User: An arginine on one helix of this target, an N-acetyltransferase from Sphaerotilaceae, meets both chains of my antibody Fv. How do substitutions around that site fare?

Target: MNPPVQHNPDQNRFECSLQGALALCQYRRRDGGVDFVHTEVPEALSGQGVAAAMVRQALEWARSEGLSVRPLCSYVASYMRRHPETQDLLERGA

Starting Fv: VH: EVQLLESGGDLIQPGGSLRLSCAASGVTLSDYEMSWVRQAPGKGLEWVSIIYQDGFIEYADSVKGRFTISRDNSKNTLYLQMHSLRAEDTAVYYCARNVSLDTDGVWGKGTTVTVSS VL: DIVMTQSPSFLSASVGDRVTITCRASQGIFLFLAWYQQKPGKAPKLLIQAIDILQSGVPSRFSGSGSGTEFTLTISSLQPEDFATYYCQQYLSDPLTFGQGTKVEIK

In silico complex, binder last:
């Protein structure tokens, strides 16, 4: 249950290539922060925990980089709601 | 344009069962967090259940074990199966696409469930 | 559970008035605060999300502010179509919770 997630910093995304299909979690850097803007999992990879694996590694990376997070796509927002320990990464609105 | 249309509300006796449906158009339901939210007469809004994009499900404690949320992707329809209905379940039930930073919240017009002897 | 408490529960105002509704969360909710408007017999309508982001088609007389645990919806010049019940909602964590509502009526 460990999808092969790779960080592709040249394309600002986390990705998983499996069974001839590509899943991705796209981000955009900001001063001191990161926006997660798009998550895409092909139907062929659905139900294999690929999105959760990519988002988990992306959030771990954001923590290691000292970045605050804006979860601008619903996959990342949903993950952070279901994993309260990640919520300390959230960018303060004020 | 995203539209959500609830149906299946009825007058039912305590202990009875009902299934609510929410037909969606202009949106693929499996791409979003979808909720049922209810409003008792003269009262505020109470979240009932959510189904996440990956099929993970949560319930409010007040309905856990009695209600089941489900989604039929082939029909683009959300369901709420209700069992062991009680008077306090009397409410208008709304189907809703949850708001998030990339997603406008959208609500259906509601369907009314009345549980009365 | 995160408890959302609105004040006032009821407000009587005239057309043209500046109206302020306050919402307090029982813990910090970051930017995950929304405001809804509901008219009798209708579904709630989203007005504002992320504290201060006005939704498409919502008049600019509506604005939101706040941080941490205290949030405010302001209507700068009340119009006849603004008489409704207003709800705040947190969407940081499950269960998603709403304030008890503020009914705004015409004086």
């Amino acid at each position: 249950m460990n999808p092969p997630v790779q960080h592709n910093p040249d394309q600002n995304r986390f990705e998983c290539s499996l069974q001839g299909a590509l899943a991705l979690c796209q981000y955009r850097r900001r001063d001191g922060g990161v926006d997660f803007v798009h998550t895409e999992v092909p139907e062929a990879l659905s139900g294999q925990g690929v999105a959760a694996a990519m988002v988990r590694q992306a959030l771990e990376w954001a923590r290691s980089e000292g970045l605050s997070v804006r979860p601008l796509c619903s996959y990342v927002a949903s993950y952070m709601r279901r994993h309260p320990e990640t919520q300390d990464l959230l960018e303060r609105g004020a | 344009e995203v539209q959500l249309l609830e149906s299946g509300g009825d007058l039912i006796q305590p202990g009875g069962s009902l299934r609510l449906s929410c037909a969606a158009s202009g949106v693929t339901l499996s791409d979003y967090e979808m909720s049922w939210v209810r409003q008792a007469p003269g009262k505020g809004l109470e979240w009932v259940s959510i189904i996440y994009q990956d099929g993970f499900i949560e319930y409010a404690d007040s309905v856990k074990g009695r209600f089941t949320i489900s989604r039929d992707n082939s029909k683009n329809t959300l369901y709420l199966q209700m069992h062991s209905l009680r008077a306090e379940d009397t409410a208008v039930y709304y189907c809703a696409r949850n708001v998030s930073l990339d997603t406008d919240g959208v609500w259906g017009k509601g369907t009314t469930v009345t549980v009365s002897s | 559970d995160i408890v959302m408490t609105q004040s006032p529960s009821f407000l009587s105002a005239s057309v043209g008035d500046r109206v302020t509704i306050t919402c307090r969360a029982s813990q910090g909710i970051f930017l995950f605060l929304a405001w809804y408007q509901q008219k009798p017999g209708k579904a709630p309508k989203l007005l504002i999300q992320a504290i201060d982001i006005l939704q498409s088609g919502v008049p600019s007389r509506f604005s939101g502010s706040g941080s941490g645990t205290e949030f405010t919806l302001t209507i700068s010049s009340l119009q006849p179509e603004d008489f409704a019940t207003y709800y705040c909602q947190q969407y940081l964590s499950d269960p998603l919770t709403f304030g008890q509502g503020t009914k705004v009526e015409i004086k």

Model: That is R81, which forms a salt bridge with VH E33 and a hydrogen bond with the backbone of VL Y91. All structures and outcomes here come from computation, not binding measurements. Antibody residues are marked VH or VL and numbered sequentially along each chain; unmarked residues are the target's. Each mutant is compared with the template, the best design so far.

User: VH F56 in CDR-H2 packs against R82, and VH L101 in CDR-H3 against L72. What about VH F56Y with L101F?

Model: Predicted affinity is higher, and this becomes the template. Both residues keep their partners, though VH Q53 loses a hydrogen bond to S74. A broad ring may cover the nonpolar L72 better, but either substitution could be responsible.

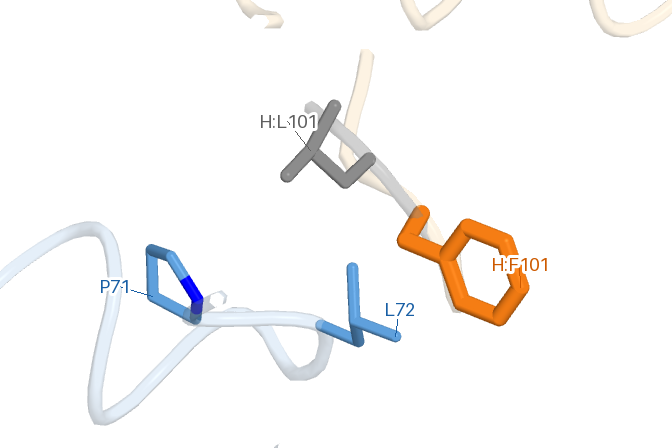
VH L101F beside P71 and L72, with the old side chain gray, the new one orange and target residues blue. Here and below, any dashes link polar atoms that lie close in one sampled model; the text goes by what most predictions agree on, which may be fewer bonds.

User: VL F30 in CDR-L1 lies against L90, E91 and R92. And VL F30L?

Model: It is predicted to diminish binding sharply. Leucine reaches only L90, and VH S100 loses touch with S74. Spanning this target loop probably takes an aromatic ring.

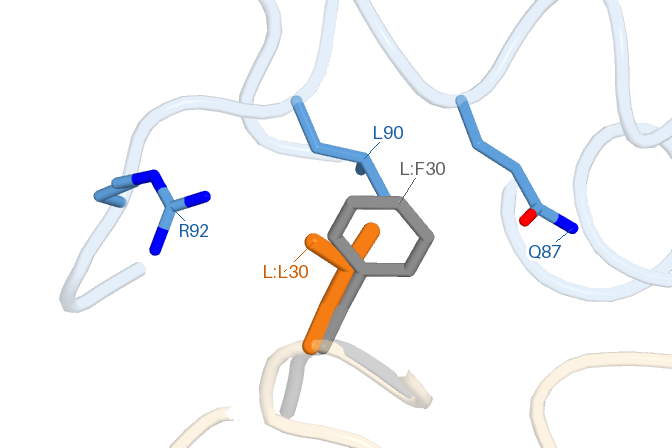
VL F30L near Q87, L90 and R92, with the old binder laid onto the new pose.

User: Suppose we combine VH I50L, Y52R, Y56S and S100H. VH I50 grazes R81, VH Y52 meets S78 and R82, VH Y56 meets R82, and VH S100 touches S74.

Model: The set is computed to be highly unfavorable, and no reliable pose emerges. Removing two rings and adding positive charge near R82 could explain it, though no substitution is isolated.

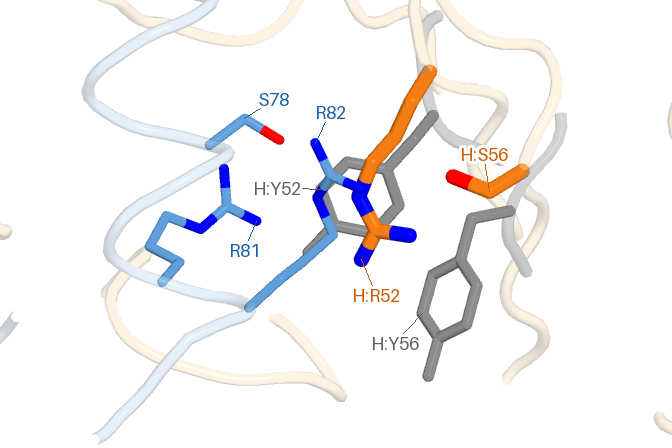
VH Y52R and Y56S with S78, R81 and R82.

User: What does VH F101M do to the ring resting on L72?

Model: Predicted affinity is much lower. Methionine still packs there and adds a backbone hydrogen bond with L72, while VH Q53 regains its bond to S74. Those gains apparently cannot replace a flat, rigid ring.

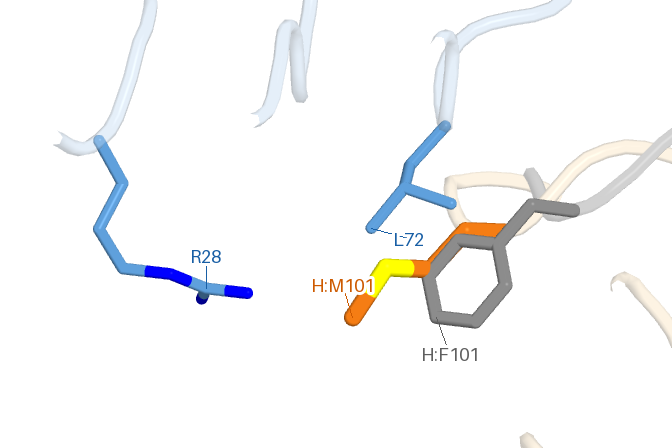
VH F101M with R28 and L72.

User: VL L92 in CDR-L3 sits against Q87. How does VL L92K compare?

Model: This substitution is computed to be unfavorable. Lysine keeps the packing and hydrogen-bonds to Q87, but its positive charge may suit this arginine-rich surface poorly.

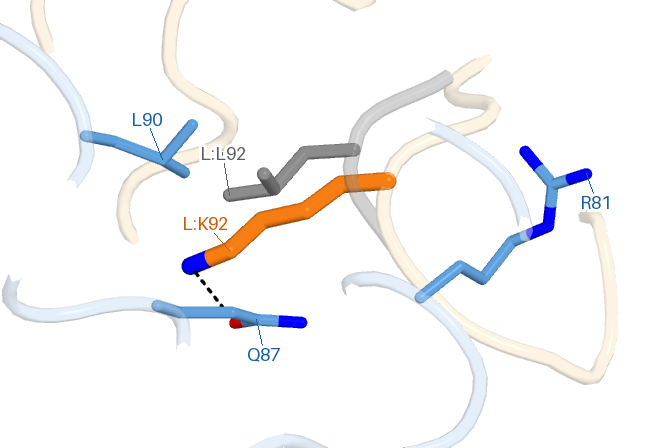
VL L92K among R81, Q87 and L90.

User: Take VL F30Y with L31P. VL F30 covers L90 through R92, while VL L31 only brushes R70 and L72.

Model: The pair is predicted to diminish binding. Tyrosine touches R92 and G93, leaving L90 and E91, and proline makes no lasting contact. Proline may distort CDR-L1, although the two effects cannot be separated here.

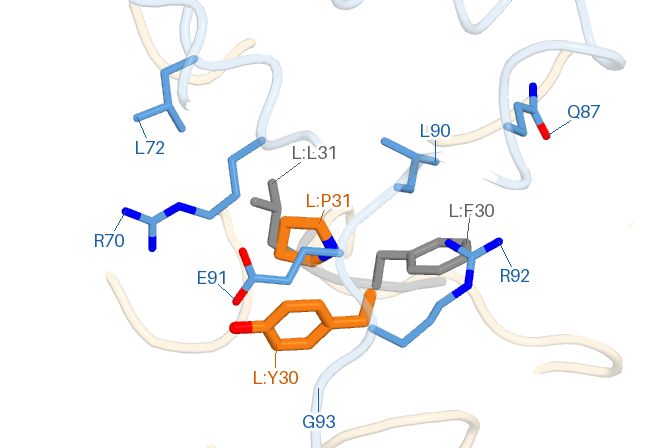
VL F30Y and L31P with R70, L72, Q87 and L90 through G93.

User: How about VH F101Y and D102L with VL S93L and L96M? VH F101 rests on L72, and VH D102 touches C73 and S74, bonding to the latter's backbone. VL L96 packs on R81, which VL S93 skims.

Model: Predicted affinity is far lower, and the complex cannot be placed with confidence. Leucine cannot make the aspartate's side-chain hydrogen bond, but that is only one possible cause.

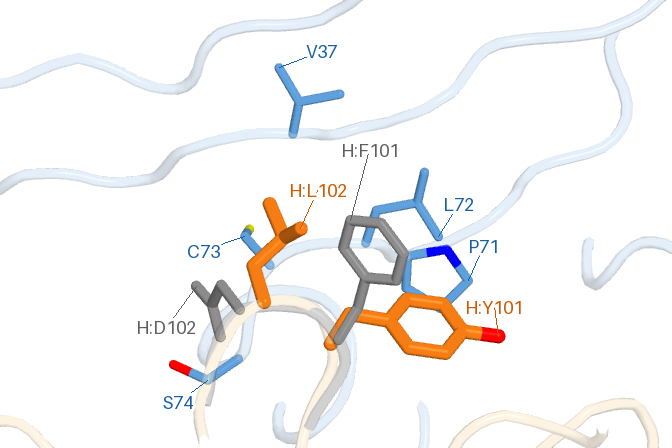
VH D102L and F101Y with V37 and P71 through S74.

User: VH Y52 contacts S78 and R82, and VL F32 contacts P71 and L90. What follows from VH Y52F with VL F32L?

Model: Predicted affinity is about the same, so the template stays. The pose shifts: VH F52 meets Y75 and S78, while VL L32 keeps both partners. VH F101 gains V37 and VL L31 gains L90 and E91, but VH D102 loses C73 and its bond to S74. Gains and losses may cancel.

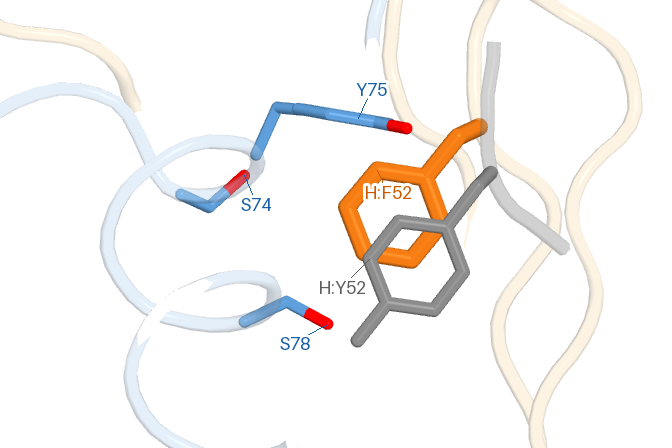
VH Y52F with S74, Y75 and S78, the old binder laid onto the new pose.

User: And VH F101N, putting an amide where the ring meets L72?

Model: It is computed to be unfavorable. Asparagine touches L72 and bonds to the P71 backbone, VH D102 gains a bond to S74, and VL D94 loses R81. Again, the ring seems worth more than added hydrogen bonds, though the contacts do not explain why methionine fares worse still.

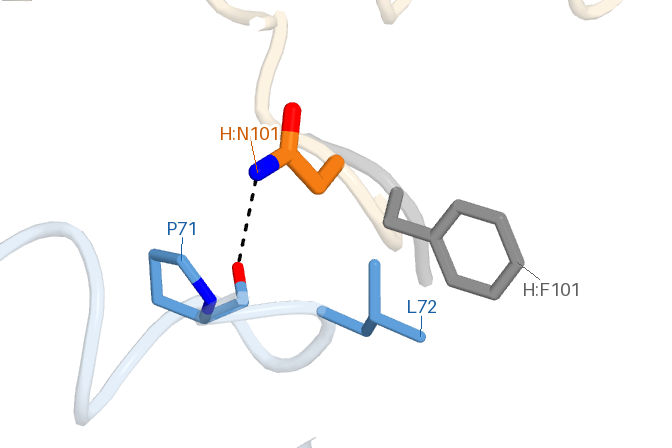
VH F101N beside P71 and L72.

User: VH Y56 lies on R82 and VL L92 on Q87. What if we make VH Y56F and VL L92F?

Model: Together they are predicted to diminish binding. Both keep their partners and VL F92 adds L90, so the contacts offer no clear reason. The missing hydroxyl or the added bulk could matter.

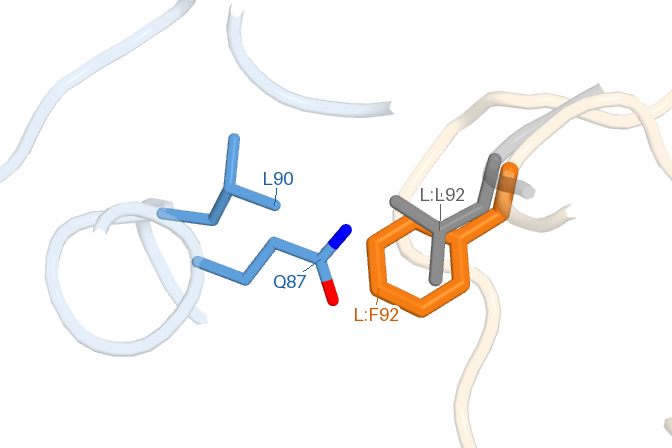
VL L92F with Q87 and L90.

User: VL D94 in CDR-L3 packs against R81. What does VL D94I do?

Model: It is predicted to boost binding, and the template now carries it. Isoleucine also packs against R81. The aspartate forms no salt bridge there, so a nonpolar group probably suits the arginine's hydrocarbon stem better.

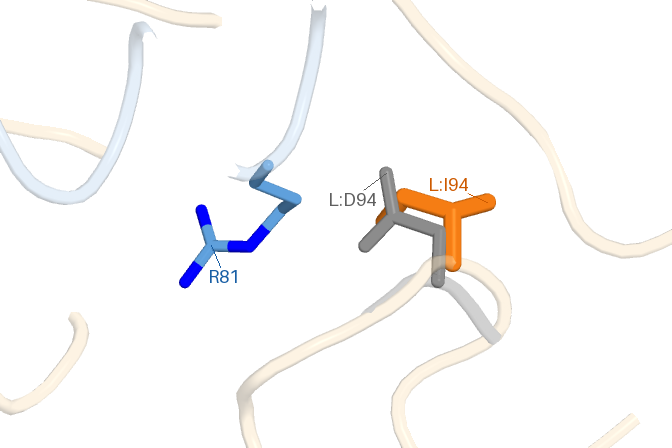
VL D94I beside R81.

User: In this template, VH S100 touches S74 and VL F30 touches L90 and R92. How does VH S100E with VL F30Y fare?

Model: Predicted affinity is much lower. Tyrosine keeps both contacts, but glutamate only grazes H38, L72, C73 and S74. A charge near the interface without a bonding partner may be costly.

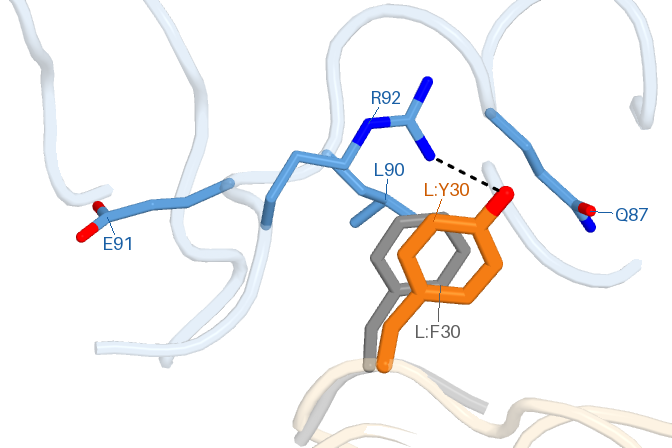
VL F30Y with Q87, L90, E91 and R92.

User: And VH S100E with VL L31P, where the old residues touch S74 and R70, respectively?

Model: That pairing is computed to be strongly unfavorable. With no dependable pose, the contacts cannot show which substitution is responsible.

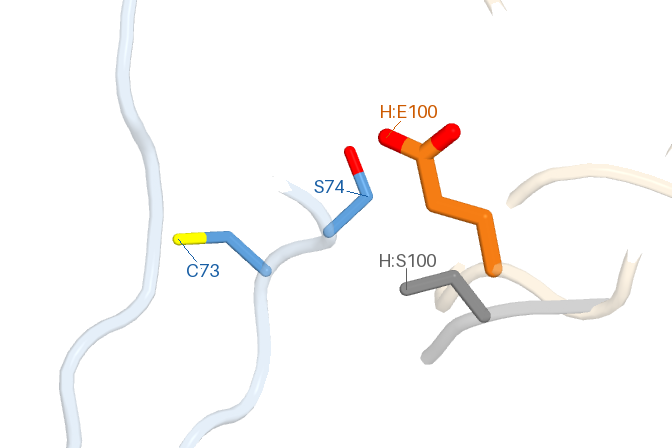
VH S100E near C73 and S74, with the mutant laid onto the earlier design's pose.

User: Consider VH N98I and S100E with VL F30Y and F32L. VH N98 has no stable target contact, and VH S100 touches S74. VL F30 meets L90 and R92, and VL F32 meets P71, A77 and L90.

Model: Predicted affinity is higher, and all four enter the template. Glutamate hydrogen-bonds to S74, including its backbone, as VH D102 lets go of C73 and S74. Tyrosine adds Q87, VL L32 gives up A77, and VH I98 stays clear of the target. VH F101 gains V37 and a backbone bond with L72, and VL L31 gains L90.

Since VH S100E with VL F30Y does poorly unaccompanied, VH N98I, VL F32L or both must change the context, perhaps letting the glutamate settle against S74.

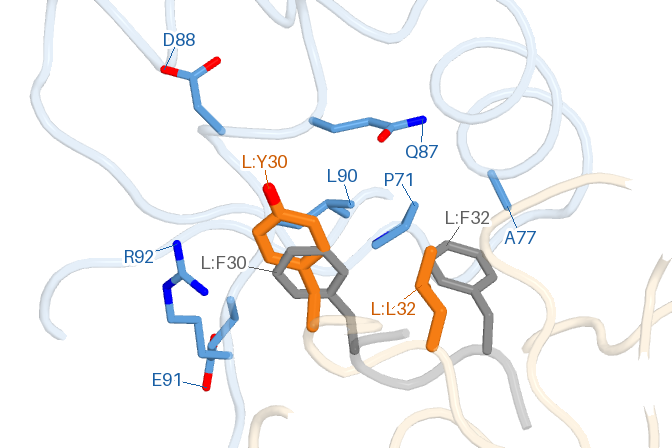
VL F30Y and F32L with P71, A77, Q87, D88 and L90 through R92.

User: VH D102 now lacks a steady contact, while VL L31 packs on R70, L90 and E91 and shares a backbone bond with E91. What about VH D102G with VL L31P?

Model: They are predicted to diminish binding greatly. The pose moves, glycine makes no lasting contact, and proline scarcely reaches L90 and E91. VL Y30 trades Q87 and L90 for G93, and VH F101 loses its backbone bond. Either substitution could disturb its loop.

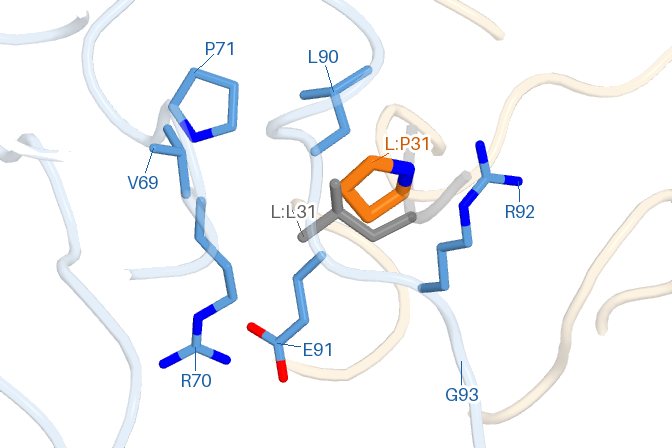
VL L31P with V69 through P71 and L90 through G93.

User: What does VL L31P do alone to those contacts with R70, L90 and E91?

Model: Predicted affinity is far lower. Proline retains only L90, and the backbone bonds from VL L31 to E91 and VL G66 to A94 disappear. VL Y30 slides from Q87 and L90 toward E91 and G93, while VL L96 picks up R81. Proline lacks an amide hydrogen and restricts the backbone, which probably spoils the fit and agrees with every mutant containing it.

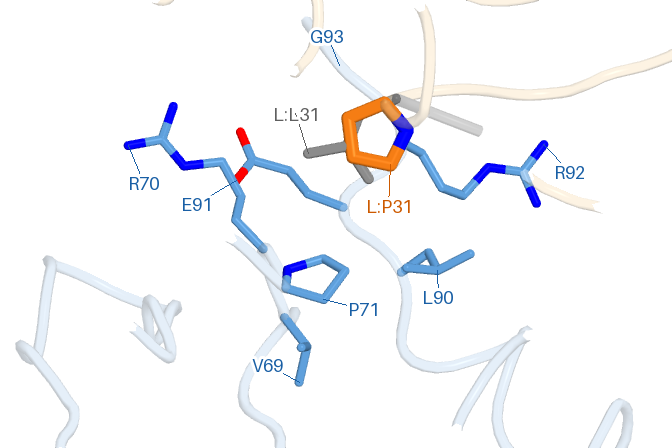
VL L31P alone, with V69 through P71 and L90 through G93.

User: Which design comes out best, and what does this target want?

Model: The best carries VH F56Y, N98I, S100E and L101F with VL F30Y, F32L and D94I. Its interface is modelled confidently, and its predicted affinity is far higher than the starting Fv's.

Final Fv: VH: EVQLLESGGDLIQPGGSLRLSCAASGVTLSDYEMSWVRQAPGKGLEWVSIIYQDGYIEYADSVKGRFTISRDNSKNTLYLQMHSLRAEDTAVYYCARIVEFDTDGVWGKGTTVTVSS VL: DIVMTQSPSFLSASVGDRVTITCRASQGIYLLLAWYQQKPGKAPKLLIQAIDILQSGVPSRFSGSGSGTEFTLTISSLQPEDFATYYCQQYLSIPLTFGQGTKVEIK

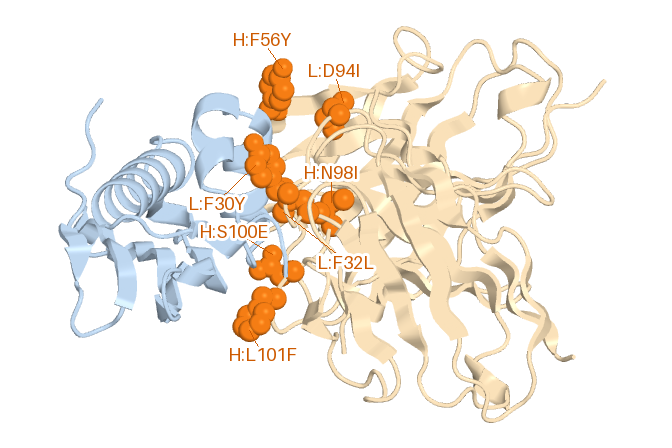
The whole final complex, with the target pale blue, the binder pale orange and side chains that differ from the start as orange spheres.

The predictions favor phenylalanine at VH 101, against R28, V37 and L72, and an aromatic ring at VL 30, over L90 and R92. The target's C-terminal stretch pairs with the backbone at VL 31, 66 and 68, while leucines at VL 31, 32 and 92 cover R70, P71, Q87 and L90.

R81 and R82 take salt bridges from VH E33 and VH D54, neither varied here, plus packing from VL I94 and the rings at VH 52 and 56. Glutamate at VH 100 suits S74 only in the combination that includes VH I98 and VL L32.

The predictions argue against proline at VL 31, lysine at VL 92, and giving up the ring at VL 30 or VH 101, even when the VH 101 replacement adds a hydrogen bond.